User: How can an antibody grip a surface where exposed hydrophobic side chains sit beside charged ones, which are costly to bury without a partner? The target is a CHY-type domain-containing protein from a yeast.

Target: MVTVYGAVVDSATRCVHYHTDVDIIAIKFKCCGRYFPCFQCHNEERGHEVERWNWKDLENEEVVLCGSCKKELTFSEYNDGQAQCKFCSAQFNPKCALHYDLYFDLKKETQ

Starting antibody Fv: VH: EVQLVESGGGLMRPGGSLKLSCAASGFTFSENAMSWVRQTPEKRLEWVAYITRGGSFQYYADTEKGRFTISRDNAKNTLYLQLSSLKIEDTAMYYCVRVDFDDYFIEYWGQGTSVTVSS VL: DIKMTQSPSSMYASLGERVTFTCKASQDIIDYISWFQQRPGKSPKTLIYRNSELLDGVPSRFSGSGSGQDYSLTISSLEYEDMGVYFCLQDLALRDTFGGGTKLELK

Predicted structure:
Amino acid sequence: MVTVYGAVVDSATRCVHYHTDVDIIAIKFKCCGRYFPCFQCHNEERGHEVERWNWKDLENEEVVLCGSCKKELTFSEYNDGQAQCKFCSAQFNPKCALHYDLYFDLKKETQ
Amino acid sequence: EVQLVESGGGLMRPGGSLKLSCAASGFTFSENAMSWVRQTPEKRLEWVAYITRGGSFQYYADTEKGRFTISRDNAKNTLYLQLSSLKIEDTAMYYCVRVDFDDYFIEYWGQGTSVTVSS
Amino acid sequence: DIKMTQSPSSMYASLGERVTFTCKASQDIIDYISWFQQRPGKSPKTLIYRNSELLDGVPSRFSGSGSGQDYSLTISSLEYEDMGVYFCLQDLALRDTFGGGTKLELK
């Protein structure tokens, strides 16, 4: 069973900050290895500086938790799933993509 | 008071390139995702692109992917849209828009800058 | 992409009338709809987000309603300043799509 930290309001990992019908994911933070529903939930438990995932790390880590079926997803499984869980088809909030800068450092250190 | 002022529009031939700018003021620019929306001569509104607050992620309409580049300079409070390989169908008024951080809706519209592509 | 259909393309109404704009989505959009007003010669202005949430400064005569695939914007009592074109937008998907708009003209 995966523990979700922060100001969670229901079993689908909705929190006091984001609780629409589609706000049903939690994100694993690289800096502490814990799942929180959102960036603000993590920051309210602040005791360390946020460390964002880089591209290399994302290929090998499950970093998204589906609040509906409780299965963990890699970034690729989450991002390519068209805002649906690949395991249970639950609808995620597609606009979470507009918050990716909070969690992921995807500036390419390309050639 | 929030202000979004677009510039850089003009008359272009097909195949040309143009870079649009949007000067933002009255809010902390680096805390919002931003978008471009265009309005065709037929008055249809079409979403063009989103960019995240830090600029690391960009999302494009299918027909614009590969020809347009959205970018931002948070130090200058400026949003950009690079238009390349222009087509007659790209003729439109281009609006800079602010996206609400918490609820992801199009919150505030700029004044628009006109792009006309004709041979 | 989620298709948004607005009809009719134009309508006429008299001052003081109740006016209702409709918008149909090609799939359930779970109340993720915004409404915009564009007065002649002006930029669009956001009136409503998430179906029923009125932006600050928008008159209370505007309201949004509906669910699933069928949504409406209502002006409870038409005023002269309300003339213009009204657009809906689904913003559930990352790829936003607008309806074609409904032009409101004074009778």

Advisor: It has to match shape and polarity together. All structures and binding outcomes here are computed, not measured. Numbering is sequential along each chain. HC and LC mark the antibody's heavy and light chains, and residues without either label belong to the target.

User: What does HC A33V do?

Advisor: HC A33, in CDR-H1, rests against target L98. Predicted affinity increases greatly, making this design the current lead. Valine meets the same leucine, and its extra methyl groups probably fill the space more snugly.

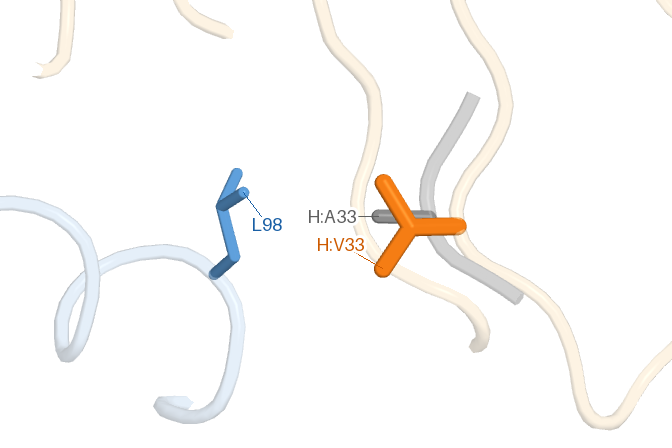
HC A33V beside target L98, with the old side chain gray, the new one orange and the target blue. Dashes in these pictures mark polar contacts in a single prediction; the description keeps to bonds found in a majority of the models.

User: What about HC Y50F with LC L92R?

Advisor: HC Y50, in CDR-H2, lies against K95 and L98, while LC L92, in CDR-L3, grazes V22 and N93 through K95. The pair is predicted to be harmless but no better, so the lead stays. Phenylalanine keeps the ring's contacts, and arginine meets V22 and hydrogen-bonds to the backbone of target F92. LC L94 loses K95 and L98, perhaps offsetting that gain.

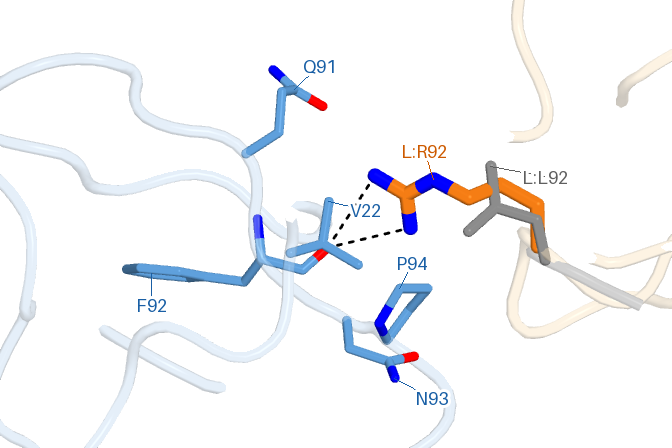
LC L92R with target V22, Q91, F92 and P94.

User: And HC G55N with LC D91S?

Advisor: Both original residues make backbone hydrogen bonds, HC G55 to D101 and LC D91 to K95. These swaps are expected to hurt and are dropped. Serine keeps its bond, but asparagine only brushes D101, and HC T52 stops packing there. Glycine's flexibility or the negative charge near K95 could be what is missed.

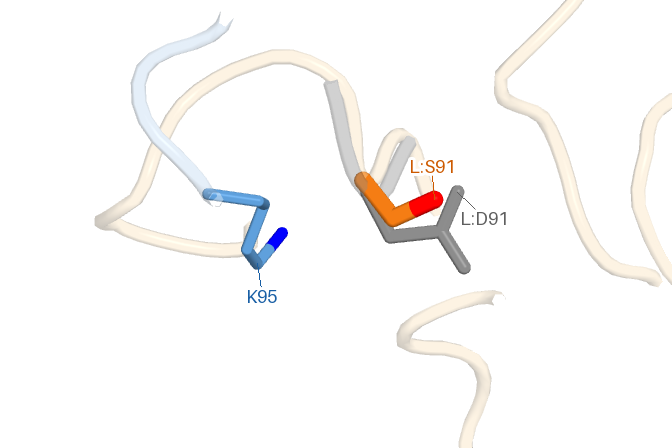
LC D91S beside target K95.

User: How do HC G54N and LC L92F fare?

Advisor: HC G54 bonds to D101 through its backbone, and LC L92 still only skims the target. Predicted affinity increases, and both swaps join the current lead. Asparagine keeps the bond and adds packing against D101, while phenylalanine covers V22, Q91 and P94. In CDR-H2, HC R53 gains a backbone bond to D101 as HC G55 loses its own. Fuller packing probably helps, though neither swap is isolated.

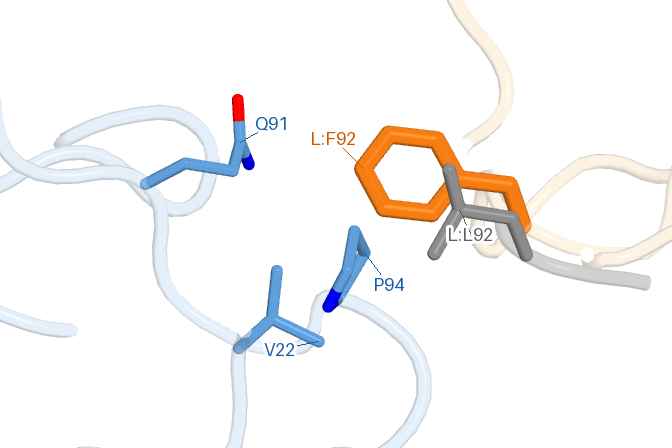
LC L92F with target V22, Q91 and P94.

User: What happens with HC F57Y and HC Y104Q?

Advisor: HC F57, in CDR-H2, contacts target Y100, D101, F104 and L106. HC Y104, in CDR-H3, lies across K95, L98 and H99, hydrogen-bonding to the histidine. The combination is predicted to be harmful and is set aside. Glutamine keeps those contacts and bonds to the K95 backbone, while the new tyrosine trades packing against target F104 for a bond to its backbone. These contacts don't readily explain the decline.

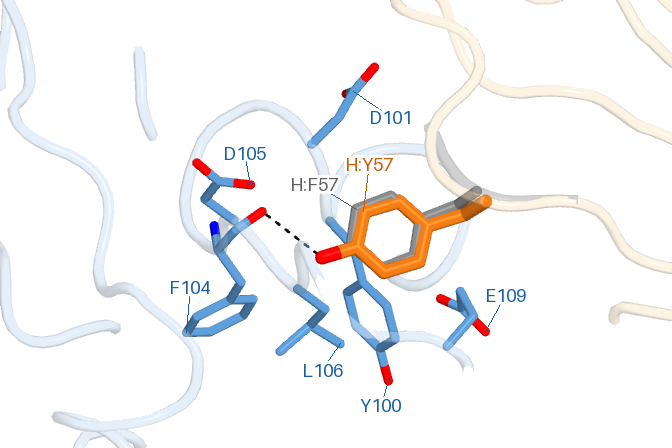
HC F57Y with target Y100, D101, F104 and L106.

User: And HC R53N with HC Y104E?

Advisor: HC R53 bonds to D101 through its backbone, and HC Y104 spans K95, L98 and H99. Predicted affinity decreases, so the lead stands. Both replacements preserve those contacts, although HC D102 loses its bond to Y18. Removing a positive charge near D101 might matter, but the cause is unclear.

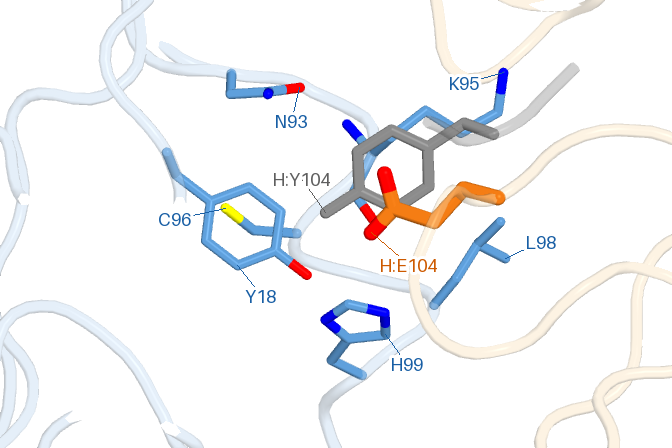
HC Y104E with target Y18, K95, L98 and H99.

User: What about HC Y50P with LC D91G?

Advisor: HC Y50 presses against K95 and L98, and the LC D91 backbone bonds to K95. This pair is expected to hurt badly and is discarded. Glycine keeps the bond, but proline reaches only L98, and HC T52 loses its hold on D101. Proline restricts a backbone and glycine loosens it, so altered loop shapes may compound the loss of the aromatic ring.

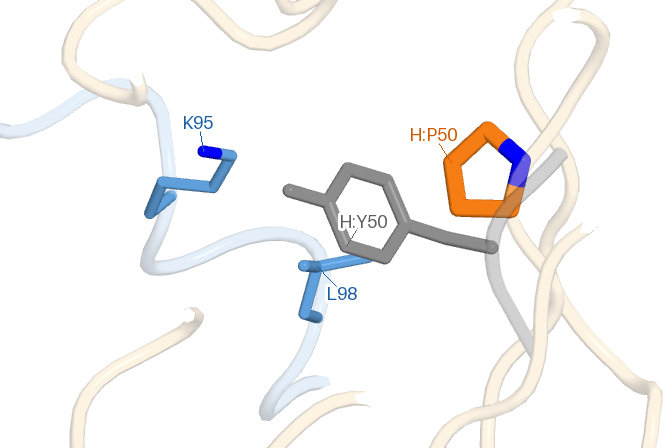
HC Y50P beside target K95 and L98.

User: How about HC D102H with LC Y32F?

Advisor: HC D102, in CDR-H3, hydrogen-bonds to Y18. LC Y32, in CDR-L1, bonds to T20 and touches V22. Together the swaps are predicted to be helpful, and this design becomes the current lead. Histidine rests against Y18, bonds to it through the antibody backbone, and bonds to the backbone of H17. Phenylalanine packs against T20 and V22 without a hydrogen bond. This target loop may favor ring packing, though either swap could carry the gain.

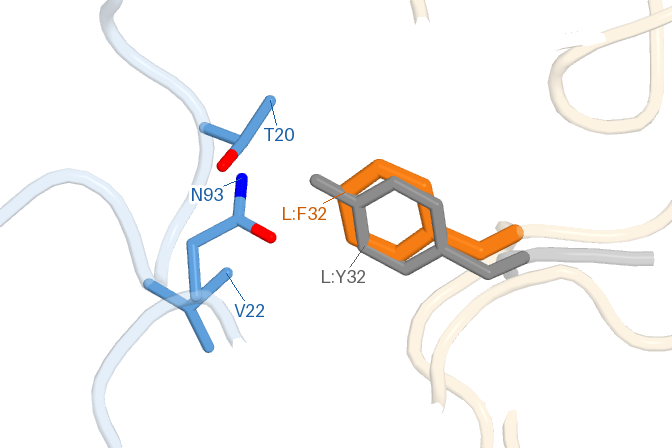
LC Y32F with target T20, V22 and N93.

User: What does HC F57W do?

Advisor: In the current lead, HC F57 meets Y100, D101 and L106. Predicted affinity is about unchanged, so phenylalanine stays. Tryptophan also reaches F75, but HC T52 loses its hydrogen bond to D101, possibly cancelling the benefit.

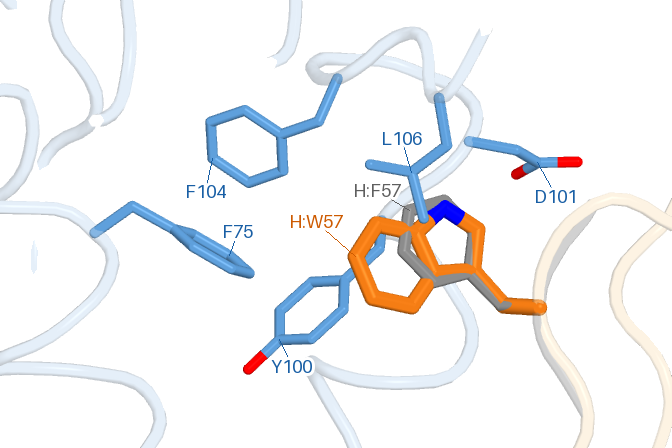
HC F57W with target F75, Y100, D101 and L106.

User: And HC T52R?

Advisor: HC T52, in CDR-H2, nestles against L98 and D101 and hydrogen-bonds to the latter. Predicted affinity decreases sharply, and threonine is retained. Arginine bonds to the A97 backbone and forms a salt bridge with E109, but D101 loses its hydrogen bonds to HC T52 and to the backbone of HC R53 and HC N54. The long side chain probably disrupts the loop's fit around that aspartate.

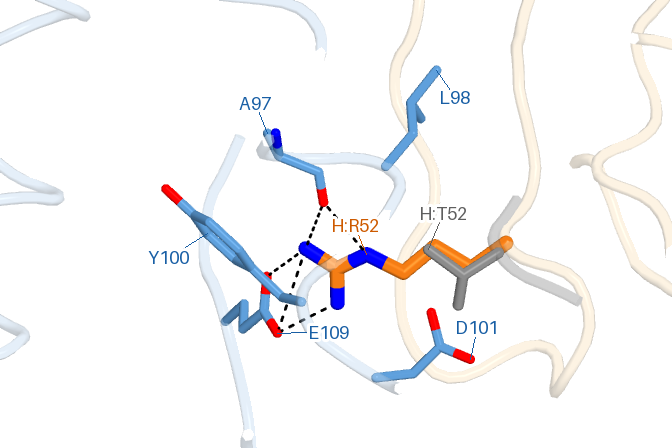
HC T52R with target A97, L98, Y100, D101 and E109.

User: What comes of HC F57V with LC D96L?

Advisor: HC F57 covers Y100, D101 and L106, while LC D96, in CDR-L3, forms a salt bridge with K95. The swaps are predicted to be very harmful, and neither is kept. Valine scarcely reaches L106, leucine finds no stable contact, and K95 also loses HC Y50 and LC A93. Lost ring packing and an unpaired lysine are both plausible causes.

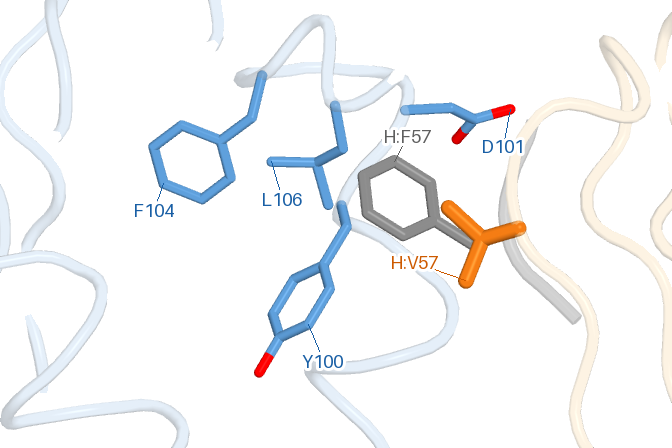
HC F57V with target Y100, D101, F104 and L106.

User: What about HC R53I with HC Y104L?

Advisor: HC R53 offers D101 a backbone bond, and HC Y104 lies over K95 and L98 while bonding to H99. The pair is expected neither to help nor to hurt, leaving the lead in place. Isoleucine keeps the backbone bond and leans on D101. Leucine preserves the packing without the H99 bond, suggesting that bond is dispensable or compensated.

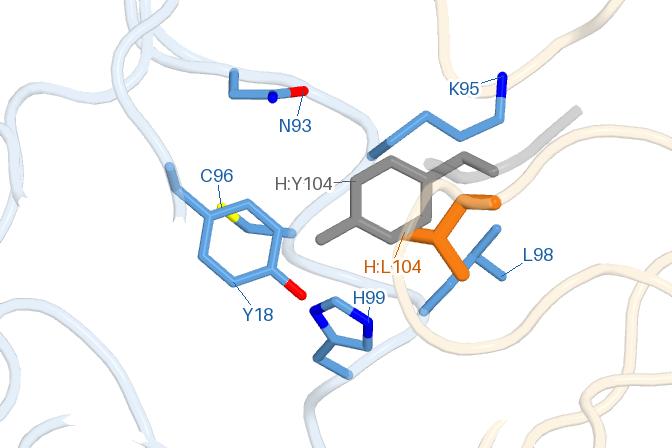
HC Y104L with target K95, L98 and H99.

User: And HC Y104E alone?

Advisor: The tyrosine contacts K95, L98 and H99. Replacing it is predicted to be harmless, without improving on the lead. Glutamate retains the packing and the H99 bond. This points toward HC R53N as the cause of the earlier pair's decline, although the lead has changed since then.

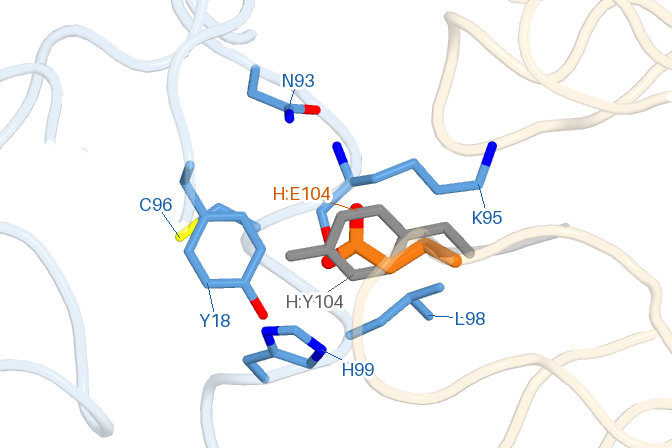
HC Y104E with target K95, L98 and H99.

User: How do HC H102F and HC Y104L fare?

Advisor: HC H102 engages H17 and Y18, and HC Y104 covers K95, L98 and H99. Predicted affinity holds roughly steady, and the lead remains. Phenylalanine keeps the backbone bond to Y18, loses H17 and packs against Q40 instead, while leucine again keeps only the packing. The new contact may balance those lost.

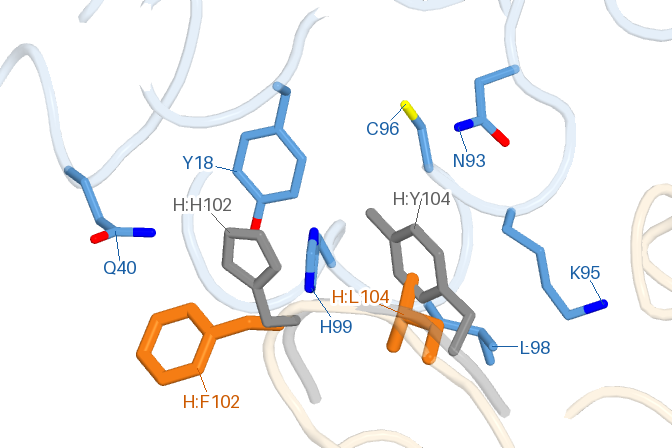
HC Y104L and HC H102F with target Y18, Q40, K95, L98 and H99.

User: What about HC F57R with LC F92N?

Advisor: HC F57 lies against Y100, D101 and L106, and LC F92 against V22, Q91 and P94. These swaps are expected to hurt severely and are rejected. The complex cannot be modelled reliably, so the new contacts are unknown. Replacing both rings with polar side chains plausibly removes important packing.

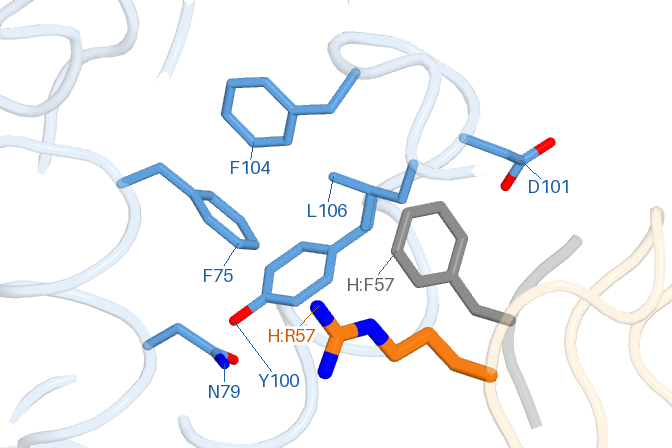
HC F57R with target Y100, D101, F104 and L106.

User: Which design is best overall?

Advisor: It carries HC A33V, HC G54N, HC D102H, LC Y32F and LC L92F. Its predicted affinity is far above the start's, and its interface is modelled with confidence.

Final Fv: VH: EVQLVESGGGLMRPGGSLKLSCAASGFTFSENVMSWVRQTPEKRLEWVAYITRNGSFQYYADTEKGRFTISRDNAKNTLYLQLSSLKIEDTAMYYCVRVDFHDYFIEYWGQGTSVTVSS VL: DIKMTQSPSSMYASLGERVTFTCKASQDIIDFISWFQQRPGKSPKTLIYRNSELLDGVPSRFSGSGSGQDYSLTISSLEYEDMGVYFCLQDFALRDTFGGGTKLELK

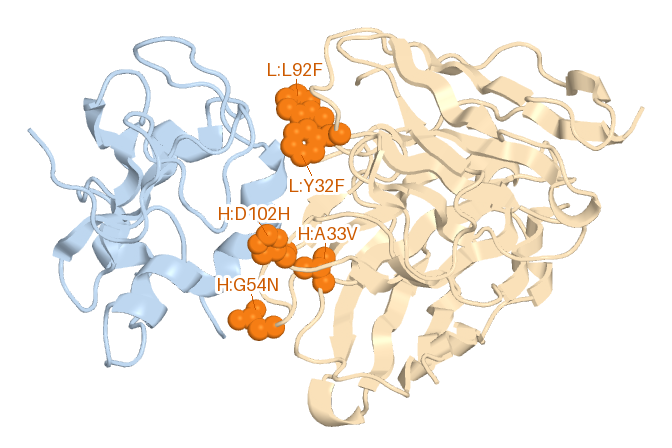
The final complex, with the target pale blue, the antibody pale orange and side chains that differ from the start as orange spheres.

User: What does this target want from a binder?

Advisor: The predictions favor close hydrophobic packing around L98, with partners for the charges beside it. HC V33 is the clearest individual gain, and it surrounds L98 along with HC Y50, HC Y59 and LC L94. K95 pairs with acidic LC D96, while D101 takes hydrogen bonds from small, polar HC T52 and the neighboring backbone. HC F101 covers H99 and L102.

Around that core, the predictions favor rings at HC 57, HC 102, LC 32 and LC 92, though that evidence comes mostly from paired swaps. HC 104 tolerates glutamate or leucine, and enlarging HC 57 brings no clear gain. The predictions argue against arginine at HC 52 and against combinations that put proline at HC 50, replace HC G55, strip the ring from HC 57 or remove acidic residues near K95.